User: A tryptophan sits among the helices of this site on the target, a Bacteroidota RNA polymerase sigma-24 subunit of the ECF subfamily. What makes a 64-residue minibinder better against it?

Target: MIDHLKYEIAFNRNENAFHQLFVKVHSSLLKFCLIYINDKSLSEEIVSDVMLNLWLMEERLGEIENLKSYLFRSVKNRAINYLTNIRKFTEWDIDNISLVHSIDNYSPEFISIEKEYLKEVLKKIEALPPQCQLVFKLIREYGLSYKQVSEILDISPKTVDRHLQIAMQKLSEIFQHKRKK

Starting binder: SKPIEEMTIEELNEIIDSATASLIVKIGRLEKIGENEKAKEVKKVIRILNKSREDYQKVLKEKQ

Here is the predicted structure of the unmutated complex.
């Protein structure tokens, strides 16, 4: 479906296809950008810039094999560039950015969990190492593949799997404790 | 996230209005540095988002 929109934008300059793509990915890209930039206005500017550049690529857009991976990677790169260009941020500060601000933006899939149970799940996710939290959200919340996450974060698929296994192990502790009671 | 078919008119409007506000700022920045051709392309994107929003809103209202 997204690959069809890409083709229509790239080769037919289909404006309705661009609008559909924009609306479809905007919320996910914004939530992702907020992980790096705790500023909604700046995050919206970054996402809009990424989508604008996508439109301006014209036929070159057709050369991108995985559009979802490209969009998330573009947002990450712009967010990191912003952070490194403001003298107050260091590489250490970027790696330690908290994910607390994204708790309210959890996917509808998590809404079916009872409020008390949801709070425990979110607390465990918050306690994960930052890279584990990021991998978990990209795969479980945004529906990206291991390959896509590997490309977005510039880490090996083995490292992606390791981070996801750590996240799932921590979350399984909630289910085990609930069942024993 | 949420499928397009489940999106409310309010959610659609918030997305488009926020994007439009950001793109308007970008137009001003581009014109200030003399990138007027790029600024015209940004204006075109704004028109795309707002025109298609009207068509999409009609579809959403008809489903209700």
């Amino acid at each position: 479906m997204i690959d069809h929109l890409k083709y229509e934008i790239a080769f037919n300059r289909n404006e309705n296809a661009f609008h559909q793509l924009f609306v479809k990915v905007h919320s996910s890209l914004l939530k992702f950008c907020l992980i790096y930039i705790n500023d909604k206005s700046l995050s919206e500017e970054i996402v809009s810039d990424v989508m604008l550049n996508l439109w301006l690529m014209e036929e070159r857009l057709g050369e991108i094999e995985n559009l979802k991976s490209y969009l998330f990677r573009s947002v990450k790169n712009r967010a990191i560039n912003y952070l490194t260009n403001i003298r107050k941020f260091t590489e250490w500060d970027i790696d330690n950015i908290s994910l607390v601000h994204s708790i309210d933006n959890y996917s509808p899939e998590f809404i079916s969990i009872e409020k008390e149970y949801l709070k425990e799940v979110l607390k465990k996710i918050e306690a994960l190492p930052p890279q584990c939290q990021l991998v978990f959200k990209l795969i479980r919340e945004y529906g990206l593949s291991y390959k896509q996450v590997s490309e977005i974060l510039d880490i090996s698929p083995k490292t992606v799997d390791r981070h996801l296994q750590i996240a799932m192990q921590k979350l399984s502790e909630i289910f085990q404790h609930k069942r024993k009671k | 996230s949420k499928p397009i078919e489940e999106m409310t008119i309010e959610e659609l409007n918030e997305i488009i209005d926020s994007a439009t506000a950001s793109l308007i700022v970008k137009i001003g920045r581009l014109e200030k540095i003399g990138e007027n051709e790029k600024a015209k392309e940004v204006k075109k994107v704004i028109r795309i988002l707002n025109k298609s929003r009207e068509d999409y809103q009609k579809v959403l209202k008809e489903k209700q």

Advisor: Every structure and binding outcome here is a computational prediction, not a measurement. The binder lays two helices across target F18, F22, V23, L52 and that tryptophan, W55, with salt bridges to target K40, E45 and D49. Each step modifies the baseline, the best design so far.

User: Binder A19, in the first helix, rests on target F22. How does A19->D compare with the baseline?

Advisor: It is predicted to bind worse. No reliable pose emerges, probably because a charge is costly to bury against an aromatic ring.

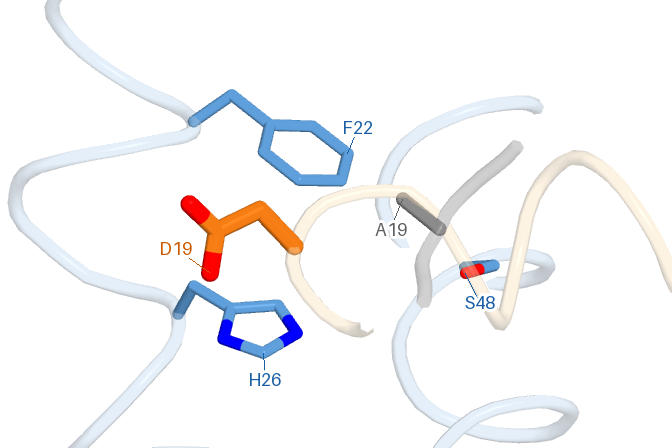
A19->D overlaid on the earlier pose near target F22, H26 and S48, with the old side chain gray, the new orange and target residues blue. Here and below, any dashes link polar atoms that lie close in one sampled model; the text follows the consensus of the predictions, so the two can differ.

User: Binder K61, in the second helix, has no lasting target contact. True or false: K61->R strengthens binding.

Advisor: False; predicted binding is essentially unchanged. Arginine finds no steady partner either, and the baseline stays.

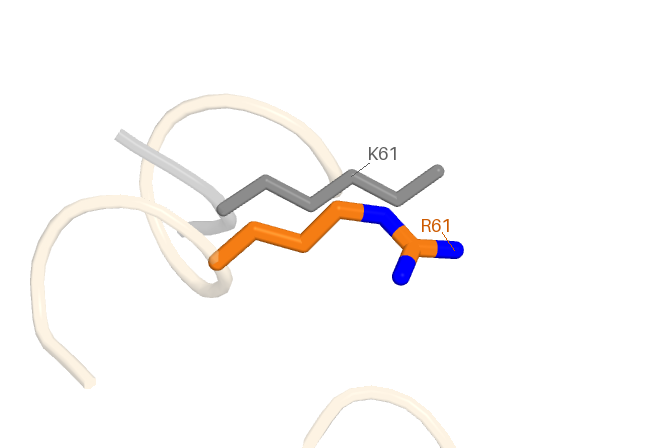
K61->R, with the old binder overlaid on the new pose and no target residue nearby.

User: Binder L23 touches target S48, while binder K44 grazes target E15 and W55. Is binding lower or higher after L23->K with K44->R?

Advisor: Lower, in the prediction. The binder has no dependable placement. Charging a hydrophobic packing position may be responsible, but neither change is tested alone.

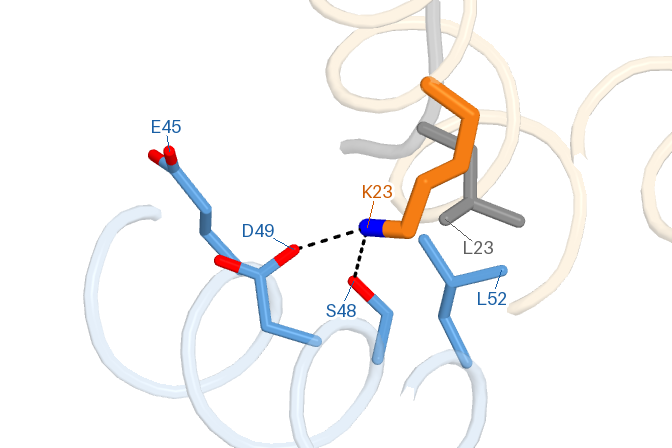
L23->K near target E45, S48, D49 and L52.

User: Binder K26 forms a salt bridge with target D49 and lies against target L52. How does K26->Y fare, again with K44->R?

Advisor: Predicted binding is far worse, with no trustworthy pose. Tyrosine cannot replace the salt bridge, a plausible cause, though R44 may contribute.

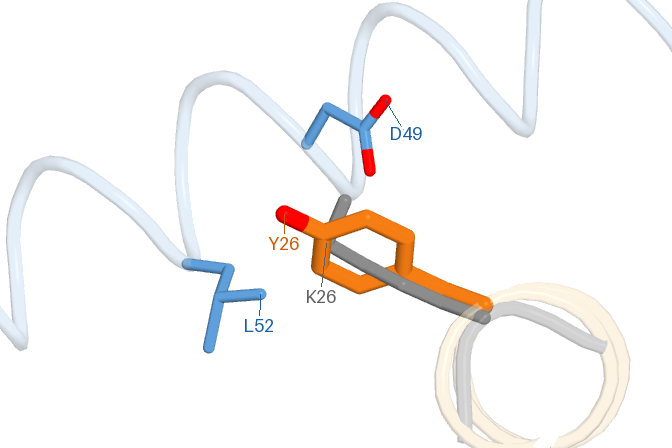
K26->Y overlaid on the earlier pose beside target D49 and L52.

User: True or false: A19->V, at target F22, with K44->N, at the fringe of target E15 and W55, strengthens binding.

Advisor: False; computed binding gets much weaker, and the pose is uncertain. Branched valine may crowd the space alanine fits, but its effect cannot be separated from asparagine's.

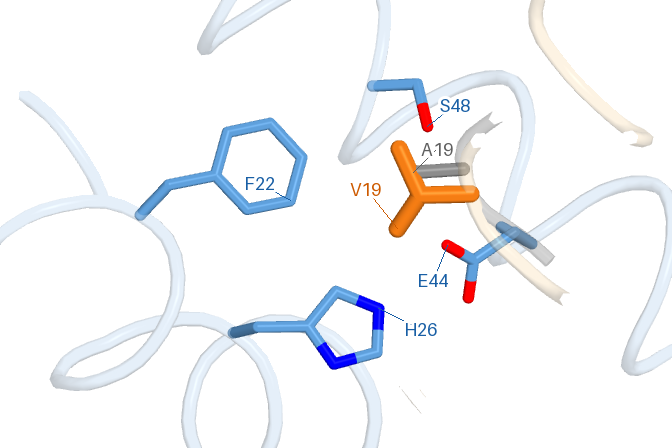
A19->V near target F22, H26, E44 and S48.

User: Is binding lower or higher after K26->F alone, replacing the lysine that meets target D49 and L52?

Advisor: It is predicted to be lower, without a settled pose. A ring could in principle pack against leucine, so the loss suggests that lysine's charge or flexibility matters.

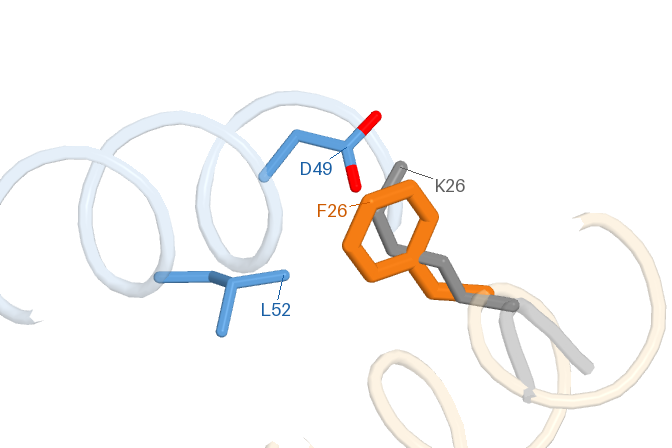
K26->F overlaid on the earlier pose beside target D49 and L52.

User: Binder P3, in the opening loop, has no steady contact, and binder S52, in the second helix, touches target H19. How does P3->S with S52->H compare?

Advisor: It is predicted to bind better, and both changes enter the baseline. S3 stays free, while H52 reaches target E15, N16 and H19. Target H19 also gains packing from binder I16 and a backbone hydrogen bond with binder L49, though binder E14 loses its bridge to target K40. Histidine's larger polar surface may explain the gain, but it is not isolated.

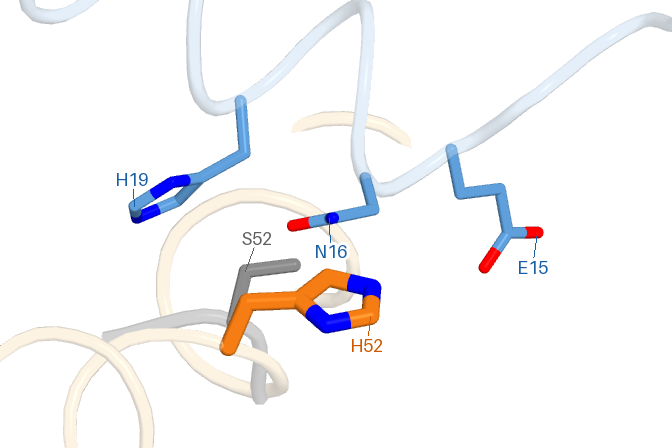
S52->H near target E15, N16 and H19.

User: Binder V45 nestles among target F18, L52 and W55, and binder H52 has those new contacts. True or false: V45->I with H52->A strengthens binding.

Advisor: False; modelled binding is much weaker, with no reliable arrangement. Alanine lacks histidine's reach and isoleucine may overfill the hydrophobic patch, so either could contribute.

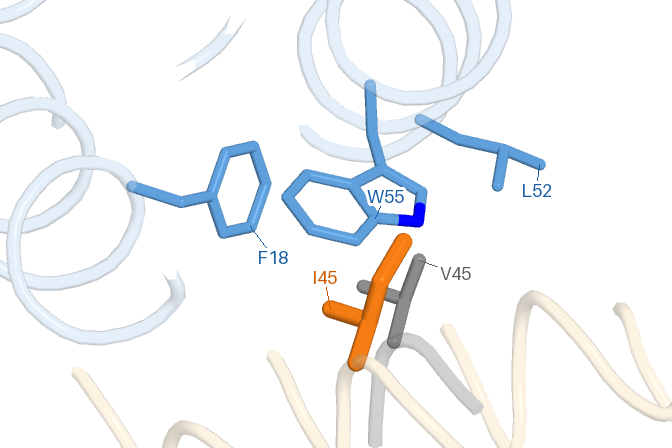
V45->I among target F18, L52 and W55.

User: Binder I4 touches target Q20, V23 and K24, and binder I15 lies on target F22 and H26. Is binding lower or higher after I4->S with I15->W?

Advisor: Far lower, by prediction. No convincing pose remains. Serine removes hydrophobic surface from the loop, while tryptophan may be too bulky for the helix contact.

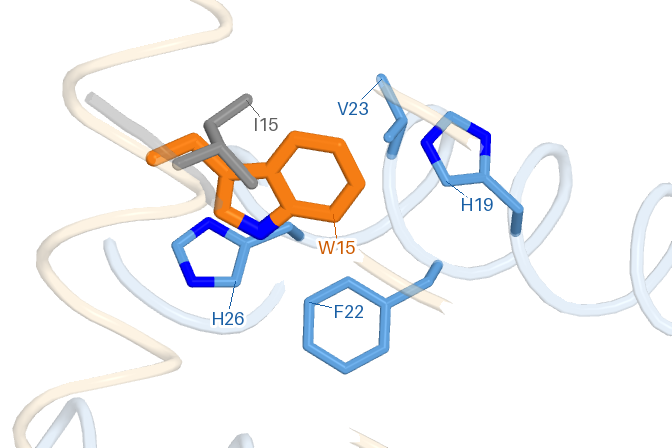
I15->W overlaid on the earlier pose near target H19, F22, V23 and H26.

User: Binder K51 forms a salt bridge with target E15, and binder R53 brushes target H19. How does K51->D with R53->L compare?

Advisor: It is expected to bind comparably, so neither is kept. D51 loses the bridge and L53 still only brushes H19. Binder I16 leaves target H19, while binder E14 regains target K40, perhaps compensating.

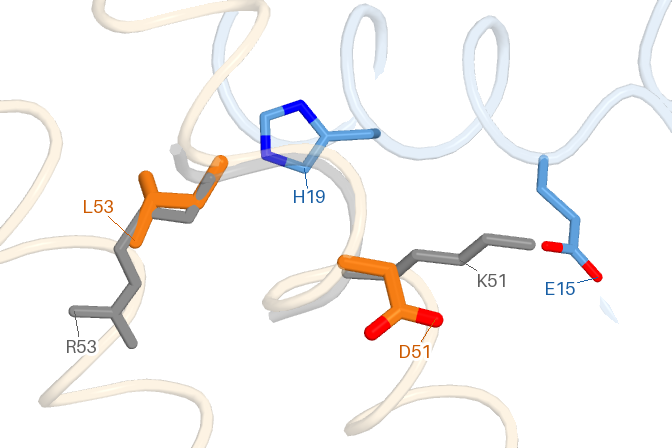
R53->L and K51->D near target E15 and H19.

User: Binder I24, in the first helix, makes no steady target contact. True or false: I24->S strengthens binding.

Advisor: True, predicted binding improves, and S24 joins the baseline. Serine has no steady contact either, and binder L49 loses its backbone hydrogen bond to target H19. The contacts do not explain this gain.

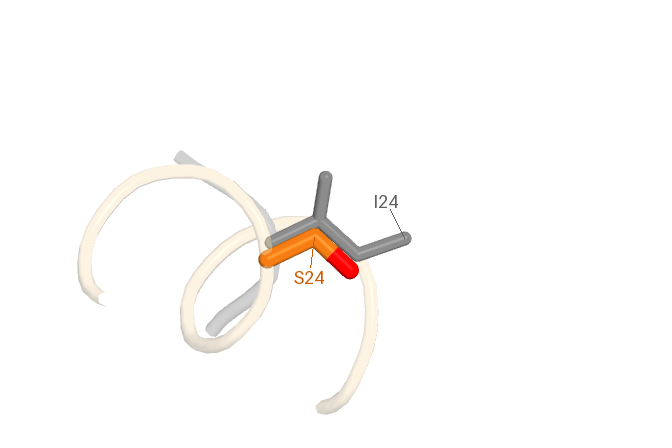
I24->S, with no target residue close enough to draw.

User: Binder R47, in the second helix, forms a salt bridge with target E15. Is binding lower or higher after R47->F?

Advisor: Neither; the prediction is essentially the same, and R47 stays. Phenylalanine finds no lasting partner, while the bond from binder L49 to target H19 returns. This bridge appears dispensable.

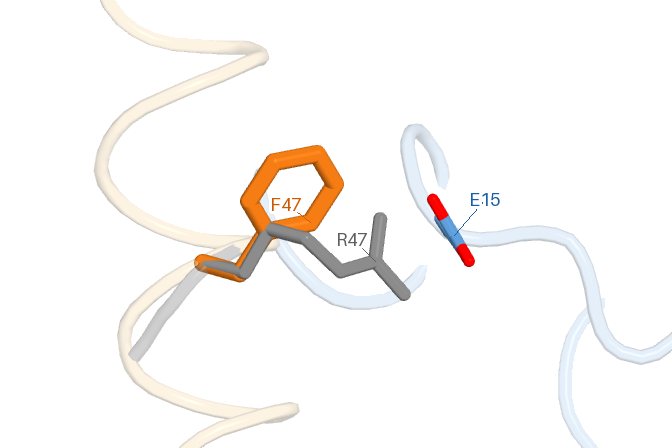
R47->F near target E15.

User: Binder K26 meets target D49 and L52, and binder H52 touches target E15 and H19 while hydrogen bonding to target N16. How does K26->N with H52->L compare?

Advisor: It is predicted to bind far worse, with no credible pose. Asparagine lacks the charge and leucine's side chain cannot hydrogen bond, so two polar anchors probably go at once.

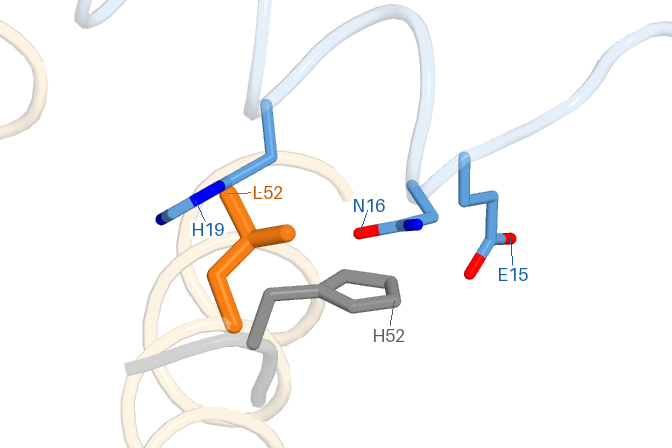
H52->L overlaid on the earlier pose near target E15, N16 and H19.

User: True or false: A19->K, replacing the alanine on target F22, strengthens binding.

Advisor: False; computed binding gets much weaker and the placement is unresolved. Together with the aspartate and valine variants, this suggests a space too tight for larger side chains, whatever their charge.

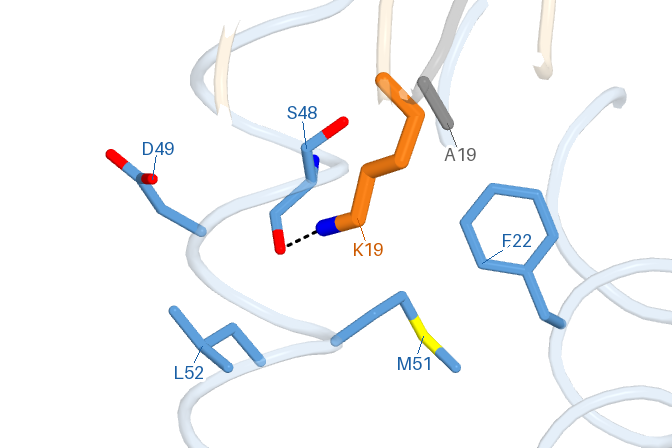
A19->K near target F22, S48, D49, M51 and L52.

User: Binder L12 only skims target H19 and V23, and binder E41 rests on target L56. Is binding lower or higher after L12->Y with E41->Q?

Advisor: Higher, as modelled, and both are carried forward. Y12 hydrogen bonds to target H19 and packs against V23, while Q41 keeps the L56 contact. Binder E14 regains target K40, binder I15 reaches target V23, and binder I48 adds a backbone hydrogen bond with target H19. Tyrosine's reach and hydroxyl may help, as may a neutral amide beside leucine.

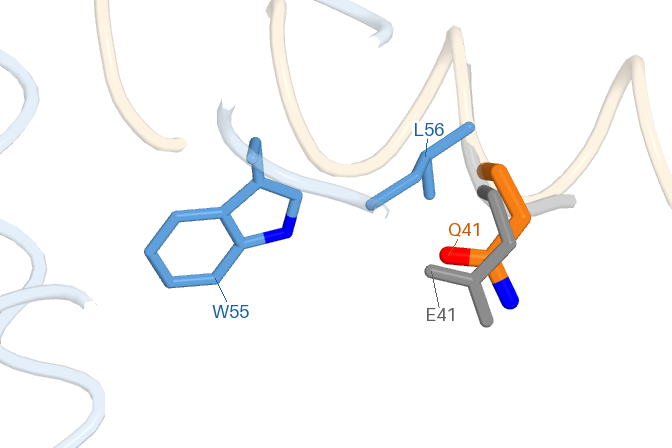
E41->Q near target W55 and L56.

User: Binder Y12 now holds target H19 and V23, and binder V45 sits on target F18, L52 and W55. How does Y12->L with V45->I compare?

Advisor: It is predicted to bind worse. L12 keeps target V23 but loses the hydrogen bond, and I45 loses target L52. The backbone bonds from binder I48 and L49 to target H19 also go, as does binder I15's contact with V23. Either change could be responsible. A pose survives with I45 here, hinting that H52->A contributed to the earlier loss, although the baselines differ.

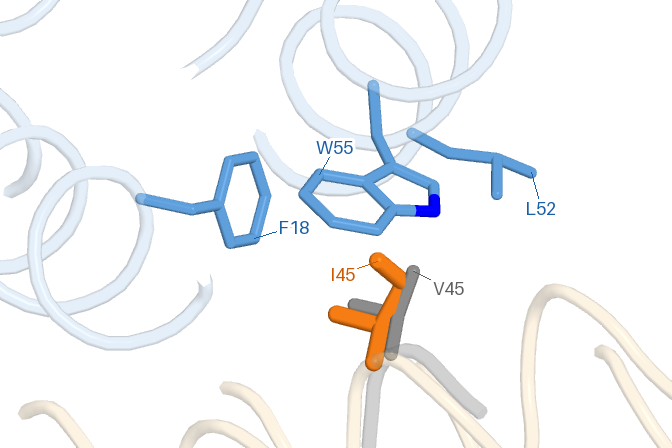
V45->I beside target F18, L52 and W55.

User: Binder I4 lies against target Q20 and V23. True or false: I4->P strengthens binding.

Advisor: False; predicted binding is essentially unchanged, and I4 stays. Proline makes no steady contact. Binder Y12 gains packing on target H19, while both backbone bonds to H19 and binder I15's contact with target V23 disappear. The loop contact seems optional, which points tentatively to I15->W as the problem when it accompanies I4->S.

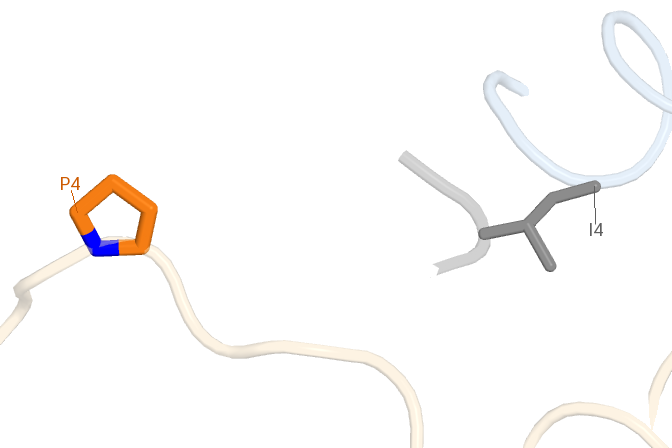
I4->P, with the old binder overlaid on the new pose and no target residue nearby.

User: Which design comes out best overall?

Advisor: The one carrying P3->S, L12->Y, I24->S, E41->Q and S52->H. It is predicted to bind far better than the start, with a confidently modelled interface.

Final binder: SKSIEEMTIEEYNEIIDSATASLSVKIGRLEKIGENEKAKQVKKVIRILNKHREDYQKVLKEKQ

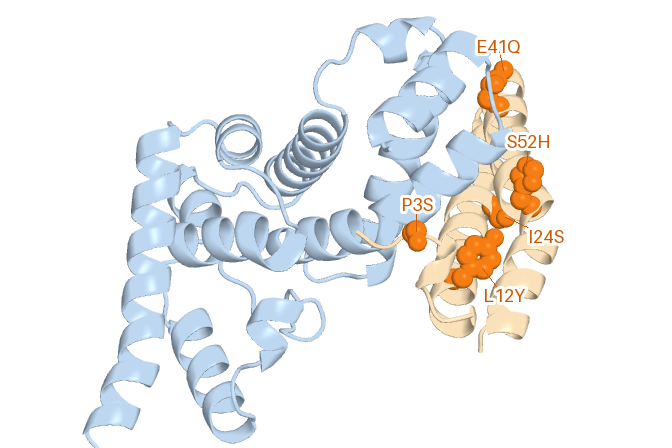
The whole final complex, with the target pale blue, the binder pale orange and side chains that differ from the start as orange spheres.

User: What does this target want from a binder?

Advisor: The predictions favor a closely fitted hydrophobic center: small A19 and aliphatic I15 against target F22, L23 against target S48, and V45 among target F18, L52 and W55. Beside it, they favor a flexible positive side chain at binder 26 to meet target D49. Around target H19 and N16, they favor rings that can hydrogen bond, binder Y12 and H52, though each arrives with a companion change. Neutral Q41 is compatible with target L56, and serine is favored at binder 24 for no evident reason.

The predictions argue most directly against enlarging binder A19 or making binder K26 aromatic. Paired changes also caution against extra bulk at binder 15 or 45, charge at 23, and losing histidine at 52. Binder positions 4 and 61, and either salt bridge to target E15, appear to leave more freedom.